Mutations in an antibody Fv designed against a bacterial NUDIX hydrolase

Target, a bacterial NUDIX hydrolase: MSIPLQTLRDLQSPFYRVGVKAMVFDDVRRLLVIYGKRGFPELPGGGWEHGETLEACLQRELQEEIGVRAKTISPIRFTFQAQTIRGWYALRLVVEVQLESLDFTFGDGMTAAKFVTKEEFLRLSYDDPADAAITACAEQIWN

Starting Fv, with heavy (HC) and light (LC) chains each numbered sequentially: VH: EVQLQQSGPELVKPGASVKISCKASGYTFLYFSMNWVKQSHGKSLEWIGNIMPRNGVTSYNQKFKGKATLTVDKSSTTAYMELRSLTSEDSAVYYCTRALADPLDLDYWGQGTTLTVSS VL: DIVMTQSHKFMSTSVGDRVSITCKASQDIGNFLAWYQQKPGQSPKLLIYSASIRFTGVPDRFTGSGSGTDFTFTISSVQAEDLAVYYCQQYFSEPGTFGGGTKLEIK

All structures and effects on binding were a prediction model's estimates, not measurements.

(1) The predicted binding call for HC Ser33 to Ala with LC Tyr49 to Phe was no change from the starting design, which remained the incumbent. HC residue 33 hydrogen-bonded to target Ser125 through its backbone, so Ala preserved the bond. LC Phe49 still lay against target Arg38 but, lacking the hydroxyl, lost the hydrogen bond to the target Lys37 backbone. That bond appeared dispensable.

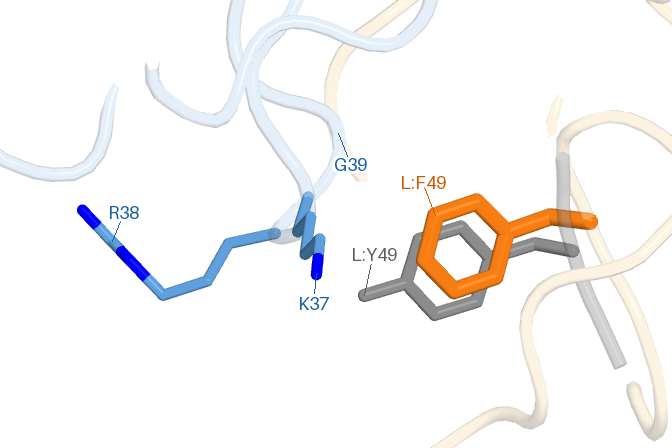
LC Tyr49 to Phe beside target Lys37, Arg38 and Gly39, with the old side chain gray, the new one orange and target residues blue. Only one of the repeated predictions is pictured each time, with dashes for its possible hydrogen bonds; some don't hold up in repeat predictions, and the text doesn't count them.

(2) After HC Asn50 to Trp, the Fv was predicted to bind far more loosely than the incumbent. Asn50 had hydrogen-bonded to target Arg123, whereas the Trp variant could not be placed reliably on the target. A bulky indole probably did not fit where the small amide had met the arginine.

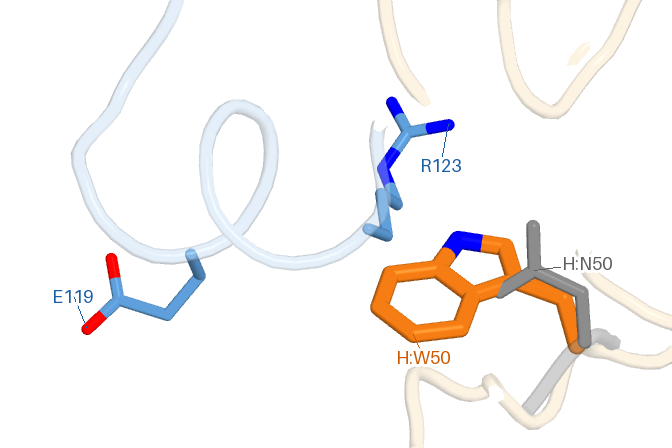
HC Asn50 to Trp, with target Glu119 and Arg123.

(3) By the model's reckoning, the LC Phe92 to Ser variant was about as good a binder as the incumbent, which was retained. Both residues hydrogen-bonded to target Lys114 through the CDR-L3 backbone, suggesting that the ring contributed little in this design.

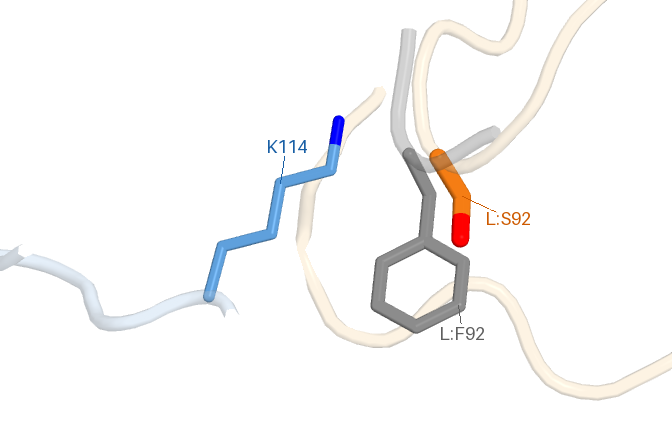
LC Phe92 to Ser, with target Lys114.

(4) Relative to the incumbent, HC Ala101 to Asn with LC Ser93 to Arg made the modelled interaction stronger, and both mutations were carried forward. In CDR-H3, Ala101 had rested against target Gly39 and Phe40 and shared a backbone hydrogen bond with target Ser125. Asn101 bonded to the backbone of target Gly39, a plausible partner for an amide. LC residue 93, previously without a steady contact, now placed a positive charge near target Arg30, which would ordinarily be unfavorable. LC Phe92 exchanged its hydrogen bond to target Lys114 for packing, and HC Pro103 lost contact with target Arg123. Neither mutation could be credited alone.

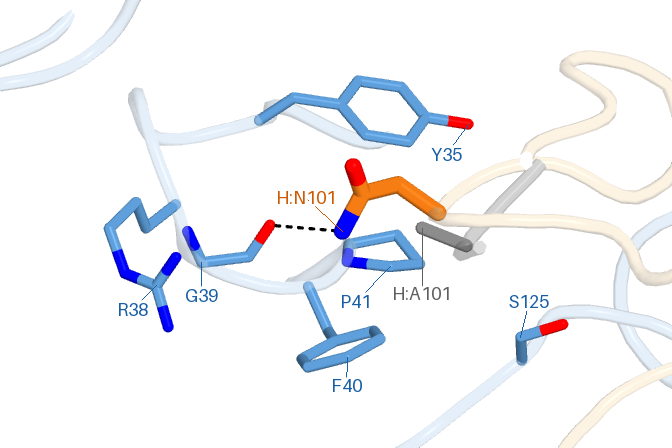
HC Ala101 to Asn, with target Tyr35, Gly39, Phe40 and Ser125.

(5) Introducing HC Thr58 to Arg and HC Ser59 to Pro gave a decline in predicted binding from the new incumbent. Thr58 had only grazed target Arg123, and Arg58 found no lasting partner. Pro59 lay against that arginine as Ser59 had, but the backbone bond from HC Ser33 to target Ser125 disappeared. Either the added charge or proline's constraint on CDR-H2 may have shifted the fit.

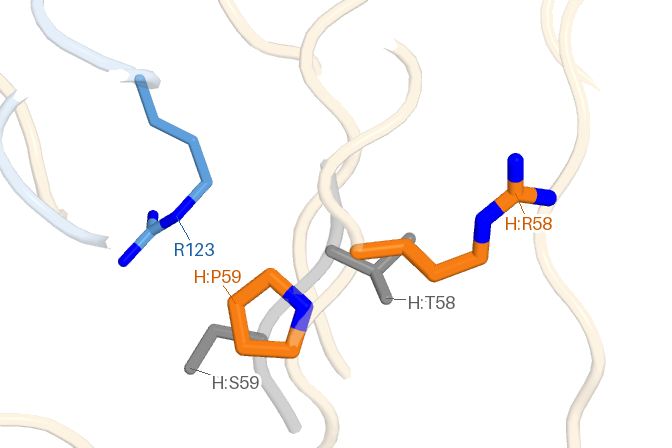
HC Thr58 to Arg and HC Ser59 to Pro, with target Arg123.

(6) Following LC Phe92 to Tyr, computed binding was essentially unaltered, and the incumbent stood. Either ring leaned on target Lys114, and the added hydroxyl formed no new bond with the target.

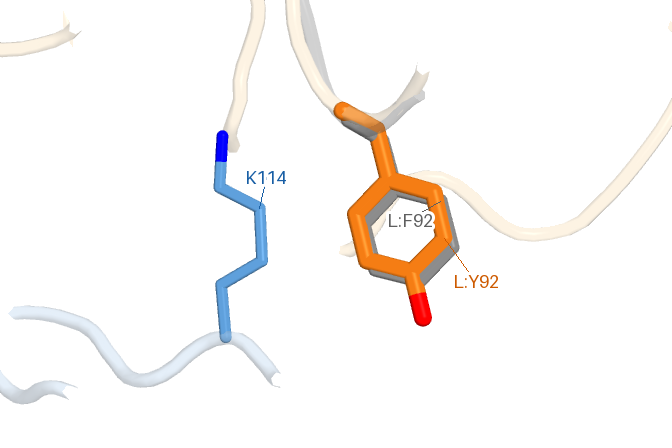
LC Phe92 to Tyr, with target Lys114.

(7) The predicted call for HC Asp102 to Trp with LC Arg93 to Gln was a loss of binding. Asp102 had formed a salt bridge with target Lys114 and a hydrogen bond with target Tyr35. Trp replaced these with packing against target Lys114, Glu120, Arg123 and Leu124. LC Gln93 removed the like charge near target Arg30 and only brushed target Lys114, which LC Phe92 no longer contacted. HC Ala99 gained a backbone bond to target Ser125. Losing the carboxylate was a plausible cause, although the LC mutation could have contributed.

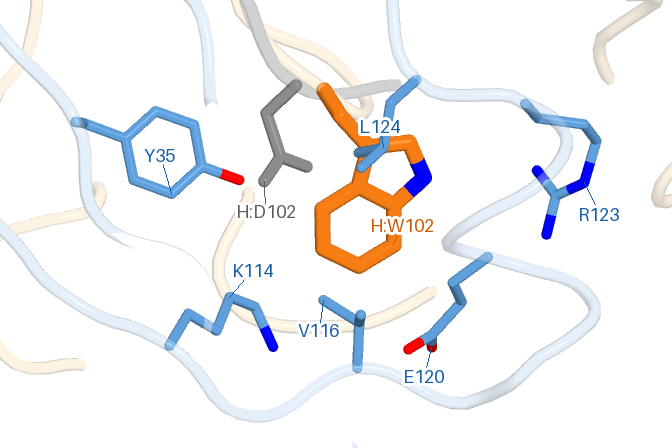
HC Asp102 to Trp, with target Tyr35, Lys114, Glu120, Arg123 and Leu124.

(8) After HC Arg54 to Trp and LC Arg93 to Tyr, the Fv was expected to bind far more loosely. HC Arg54 had hydrogen-bonded to the target Leu124 backbone and touched target Ala132, while LC Arg93 had lain near target Arg30. The variant yielded no trustworthy arrangement of the complex, so its contacts could not show which aromatic replacement was responsible.

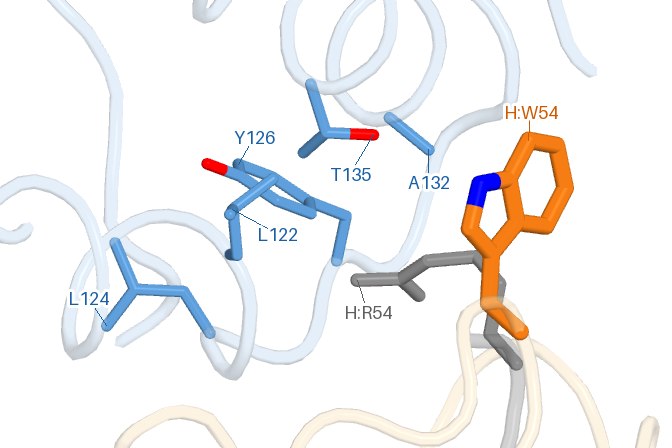
HC Arg54 to Trp, with target Leu124, Tyr126, Ala132 and Thr135.

(9) In the model, the variant combining HC Ser59 to Gly and LC Gly30 to Arg was a stronger binder, and it became the incumbent. HC Gly59 kept only a glancing contact with target Arg123, against which Ser had rested. LC residue 30, in CDR-L1, had no steady target contact before or after. Elsewhere, HC Arg54 gained packing against target Tyr126. The contacts at the mutated sites did not explain the gain, which may have been an indirect effect of either mutation.

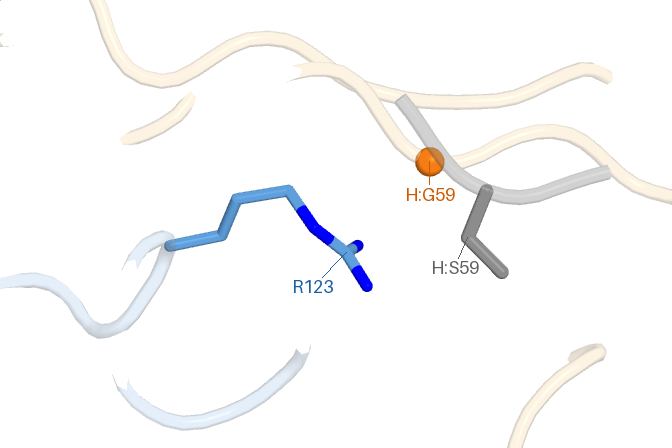
HC Ser59 to Gly, with target Arg123.

(10) Compared with that incumbent, HC Asp102 to Tyr made the predicted interaction weaker. Tyr hydrogen-bonded to target Glu120 and lay against it and Leu124, but gave up the bonds to target Tyr35 and Lys114. HC Ala99 and Leu100 gained contacts, while HC Arg54 and Pro103 lost packing. Together with variant 7, this single mutation suggested that aromatic surface was a poor substitute for a compact negative charge beside target Lys114.

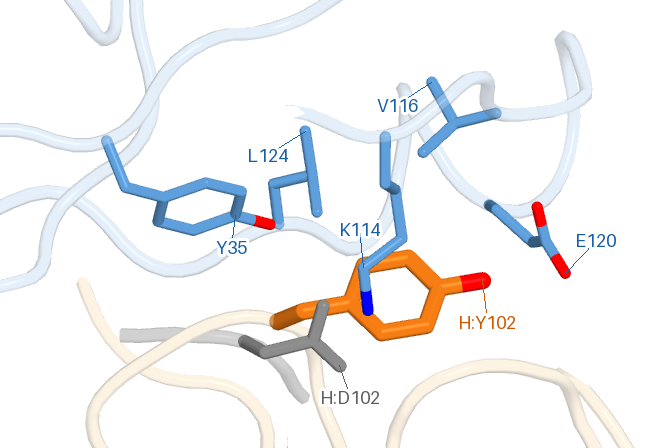
HC Asp102 to Tyr, with target Tyr35, Lys114, Glu120 and Leu124.

(11) Introducing HC Met52 to Leu with HC Asn55 to Thr brought a decline in modelled binding. Leu52 preserved the packing against target Arg123. Thr55, however, scarcely reached target Leu122, whose backbone Asn55 had hydrogen-bonded, and HC Arg54 lost contact with target Tyr126. The shorter reach of Thr or the branching of Leu could each have been responsible.

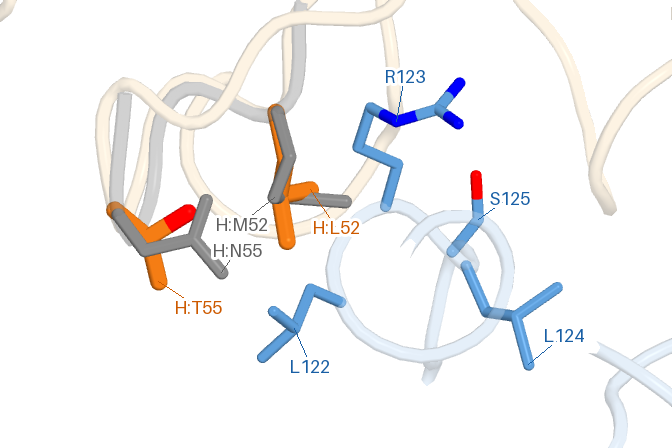
HC Met52 to Leu and HC Asn55 to Thr, with target Leu122 through Ser125.

(12) Following HC Val57 to Trp, predicted binding was reduced. Both side chains sat against target Leu122 and Arg123, but the variant lost the contact of HC Arg54 with target Tyr126 and the bond from LC Tyr49 to target Lys37. The larger ring gained no new partner and may have disturbed the seating of the Fv.

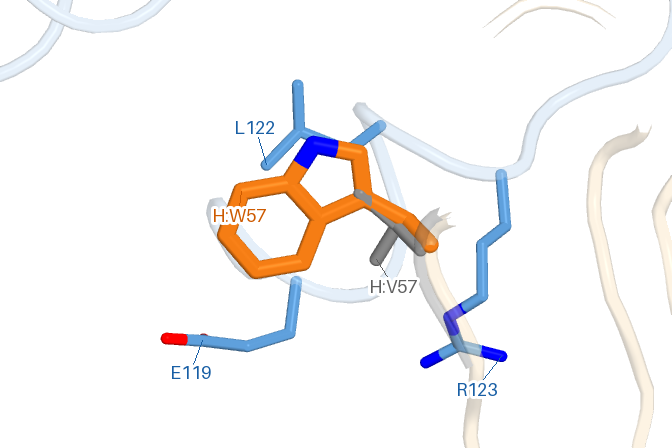
HC Val57 to Trp, with target Glu119, Leu122 and Arg123.

(13) By the model's estimate, the HC Met52 to Tyr variant was a far weaker binder than the incumbent. Tyr lay against target Arg123, as Met had. HC Ser33 gained a bond to that residue's backbone and HC Asn101 reached target Tyr35, while HC Phe32 and Arg54 lost packing against target Ser125 and Tyr126, respectively. These exchanges did not explain so large a loss, though flexible, unbranched Met may have fitted where a rigid ring could not settle.

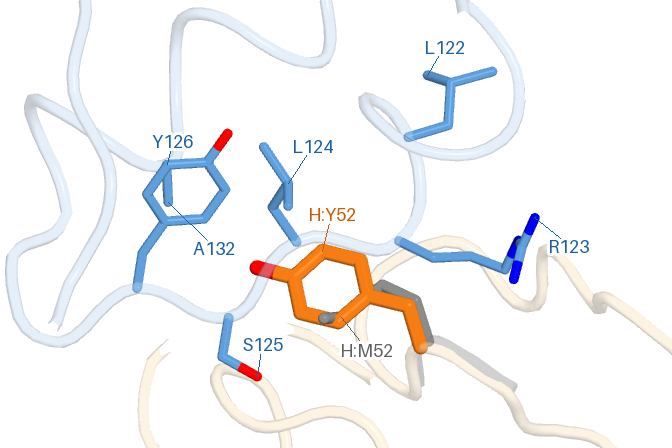
HC Met52 to Tyr, with target Leu122 through Tyr126 and Ala132.

(14) Relative to the incumbent, LC Ile53 to Arg made the computed interaction neither stronger nor weaker, and it was not adopted. This CDR-L2 position traded packing against target Thr111 for a hydrogen bond to the target Lys37 backbone, while LC Tyr49 lost its own bond there. The changes may simply have balanced.

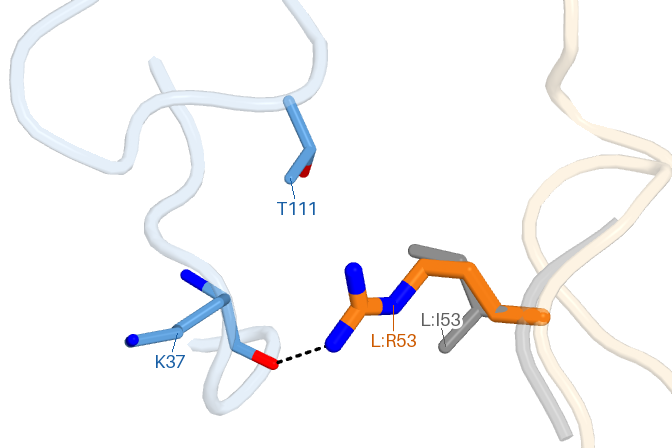
LC Ile53 to Arg, with target Lys37 and Thr111.

(15) Introducing HC Phe32 to His gave an improvement in predicted binding, and the mutation was carried forward. In CDR-H1, Phe had rested against target Phe40 and Ser125. His lay along target Ser125, Tyr126 and Asp127, hydrogen-bonding to the Tyr126 backbone and to Asp127. An imidazole can both pack and form hydrogen bonds, which probably suited the polar groups of this loop. HC Tyr31, Ser33 and Asn101 also gained contacts, while HC Arg54 lost its packing against target Tyr126 and Ala132, and LC Tyr49 its bond to target Lys37. Those lost contacts were therefore unlikely to be essential.

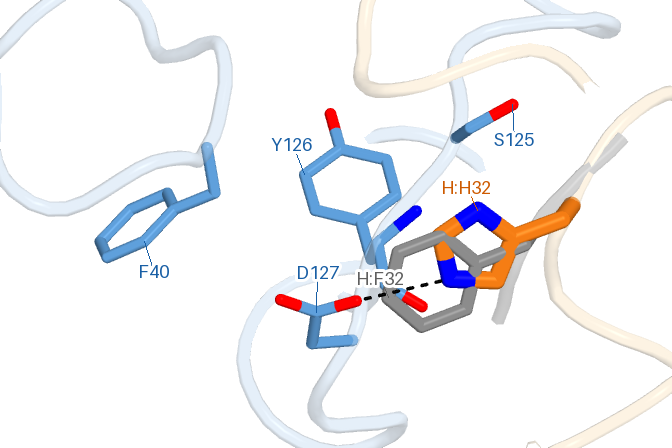
HC Phe32 to His, with target Phe40, Ser125, Tyr126 and Asp127.

(16) Following HC Thr28 to Ala and HC Asn101 to Tyr, modelled binding was about the same, and neither mutation was kept. HC residue 28 was peripheral in both forms, just skimming target Asp127. Tyr101 retained packing against target Tyr35, Gly39 and Pro41 and the backbone-to-backbone bond with target Ser125. It exchanged the amide's bonds to target Gly39 and Ser125 for a bond to the target Arg38 backbone and contact with target Phe40. LC Tyr49 regained its bond to target Lys37. HC position 101 apparently had room for a larger polar residue.

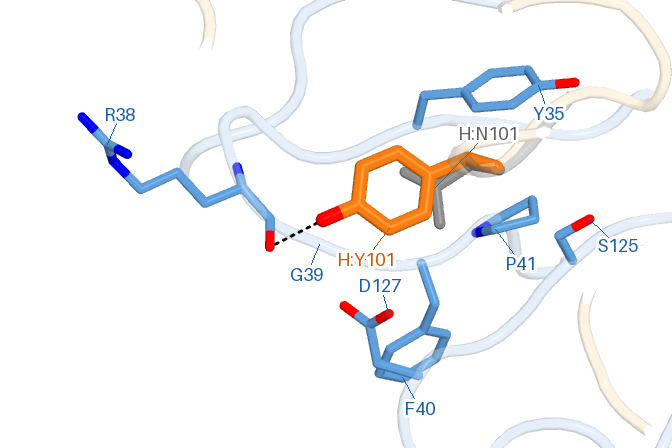
HC Asn101 to Tyr, with target Tyr35, Arg38 through Pro41, and Ser125.

The best design overall was variant 15, predicted to bind far better than the starting Fv. It carried HC Phe32 to His, HC Ser59 to Gly, HC Ala101 to Asn, LC Gly30 to Arg and LC Ser93 to Arg. In its confidently modelled interface, LC Arg93 formed a salt bridge with target Glu120 and bonded to the target Phe115 backbone, despite lying near target Arg30 and Lys114.

Final sequence: VH: EVQLQQSGPELVKPGASVKISCKASGYTFLYHSMNWVKQSHGKSLEWIGNIMPRNGVTGYNQKFKGKATLTVDKSSTTAYMELRSLTSEDSAVYYCTRALNDPLDLDYWGQGTTLTVSS VL: DIVMTQSHKFMSTSVGDRVSITCKASQDIRNFLAWYQQKPGQSPKLLIYSASIRFTGVPDRFTGSGSGTDFTFTISSVQAEDLAVYYCQQYFREPGTFGGGTKLEIK

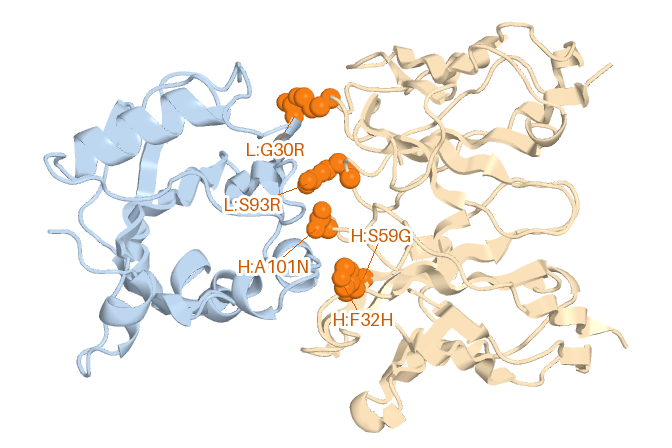
The whole final complex, with the target pale blue, the Fv pale orange and side chains that differ from the start as orange spheres.

The predictions favored a binder that followed target Leu122 through Asp127 with hydrogen bonds, many of them to backbone. This meant a polar ring at HC 32, supported by HC Tyr31, Ser33, Arg54 and Asn55. Around target Arg123, they favored a small amide at HC 50, flexible Met at HC 52 and compact Val at HC 57, with LC Glu94 supplying a salt bridge. Target Lys114 and Tyr35 were best met by a carboxylate at HC 102, alongside the ring of LC Phe32. Asn or Tyr at HC 101 appeared to suit the loop around target Gly39, although Asn101, like HC Gly59 and the added LC arginines, was favored only as part of a pair. LC 49, 53 and 92 tolerated the substitutions tried. The predictions argued against large aromatics at HC 50, 52, 57 and 102 and, on paired evidence only, against Trp at HC 54, Thr at HC 55 and Pro at HC 59.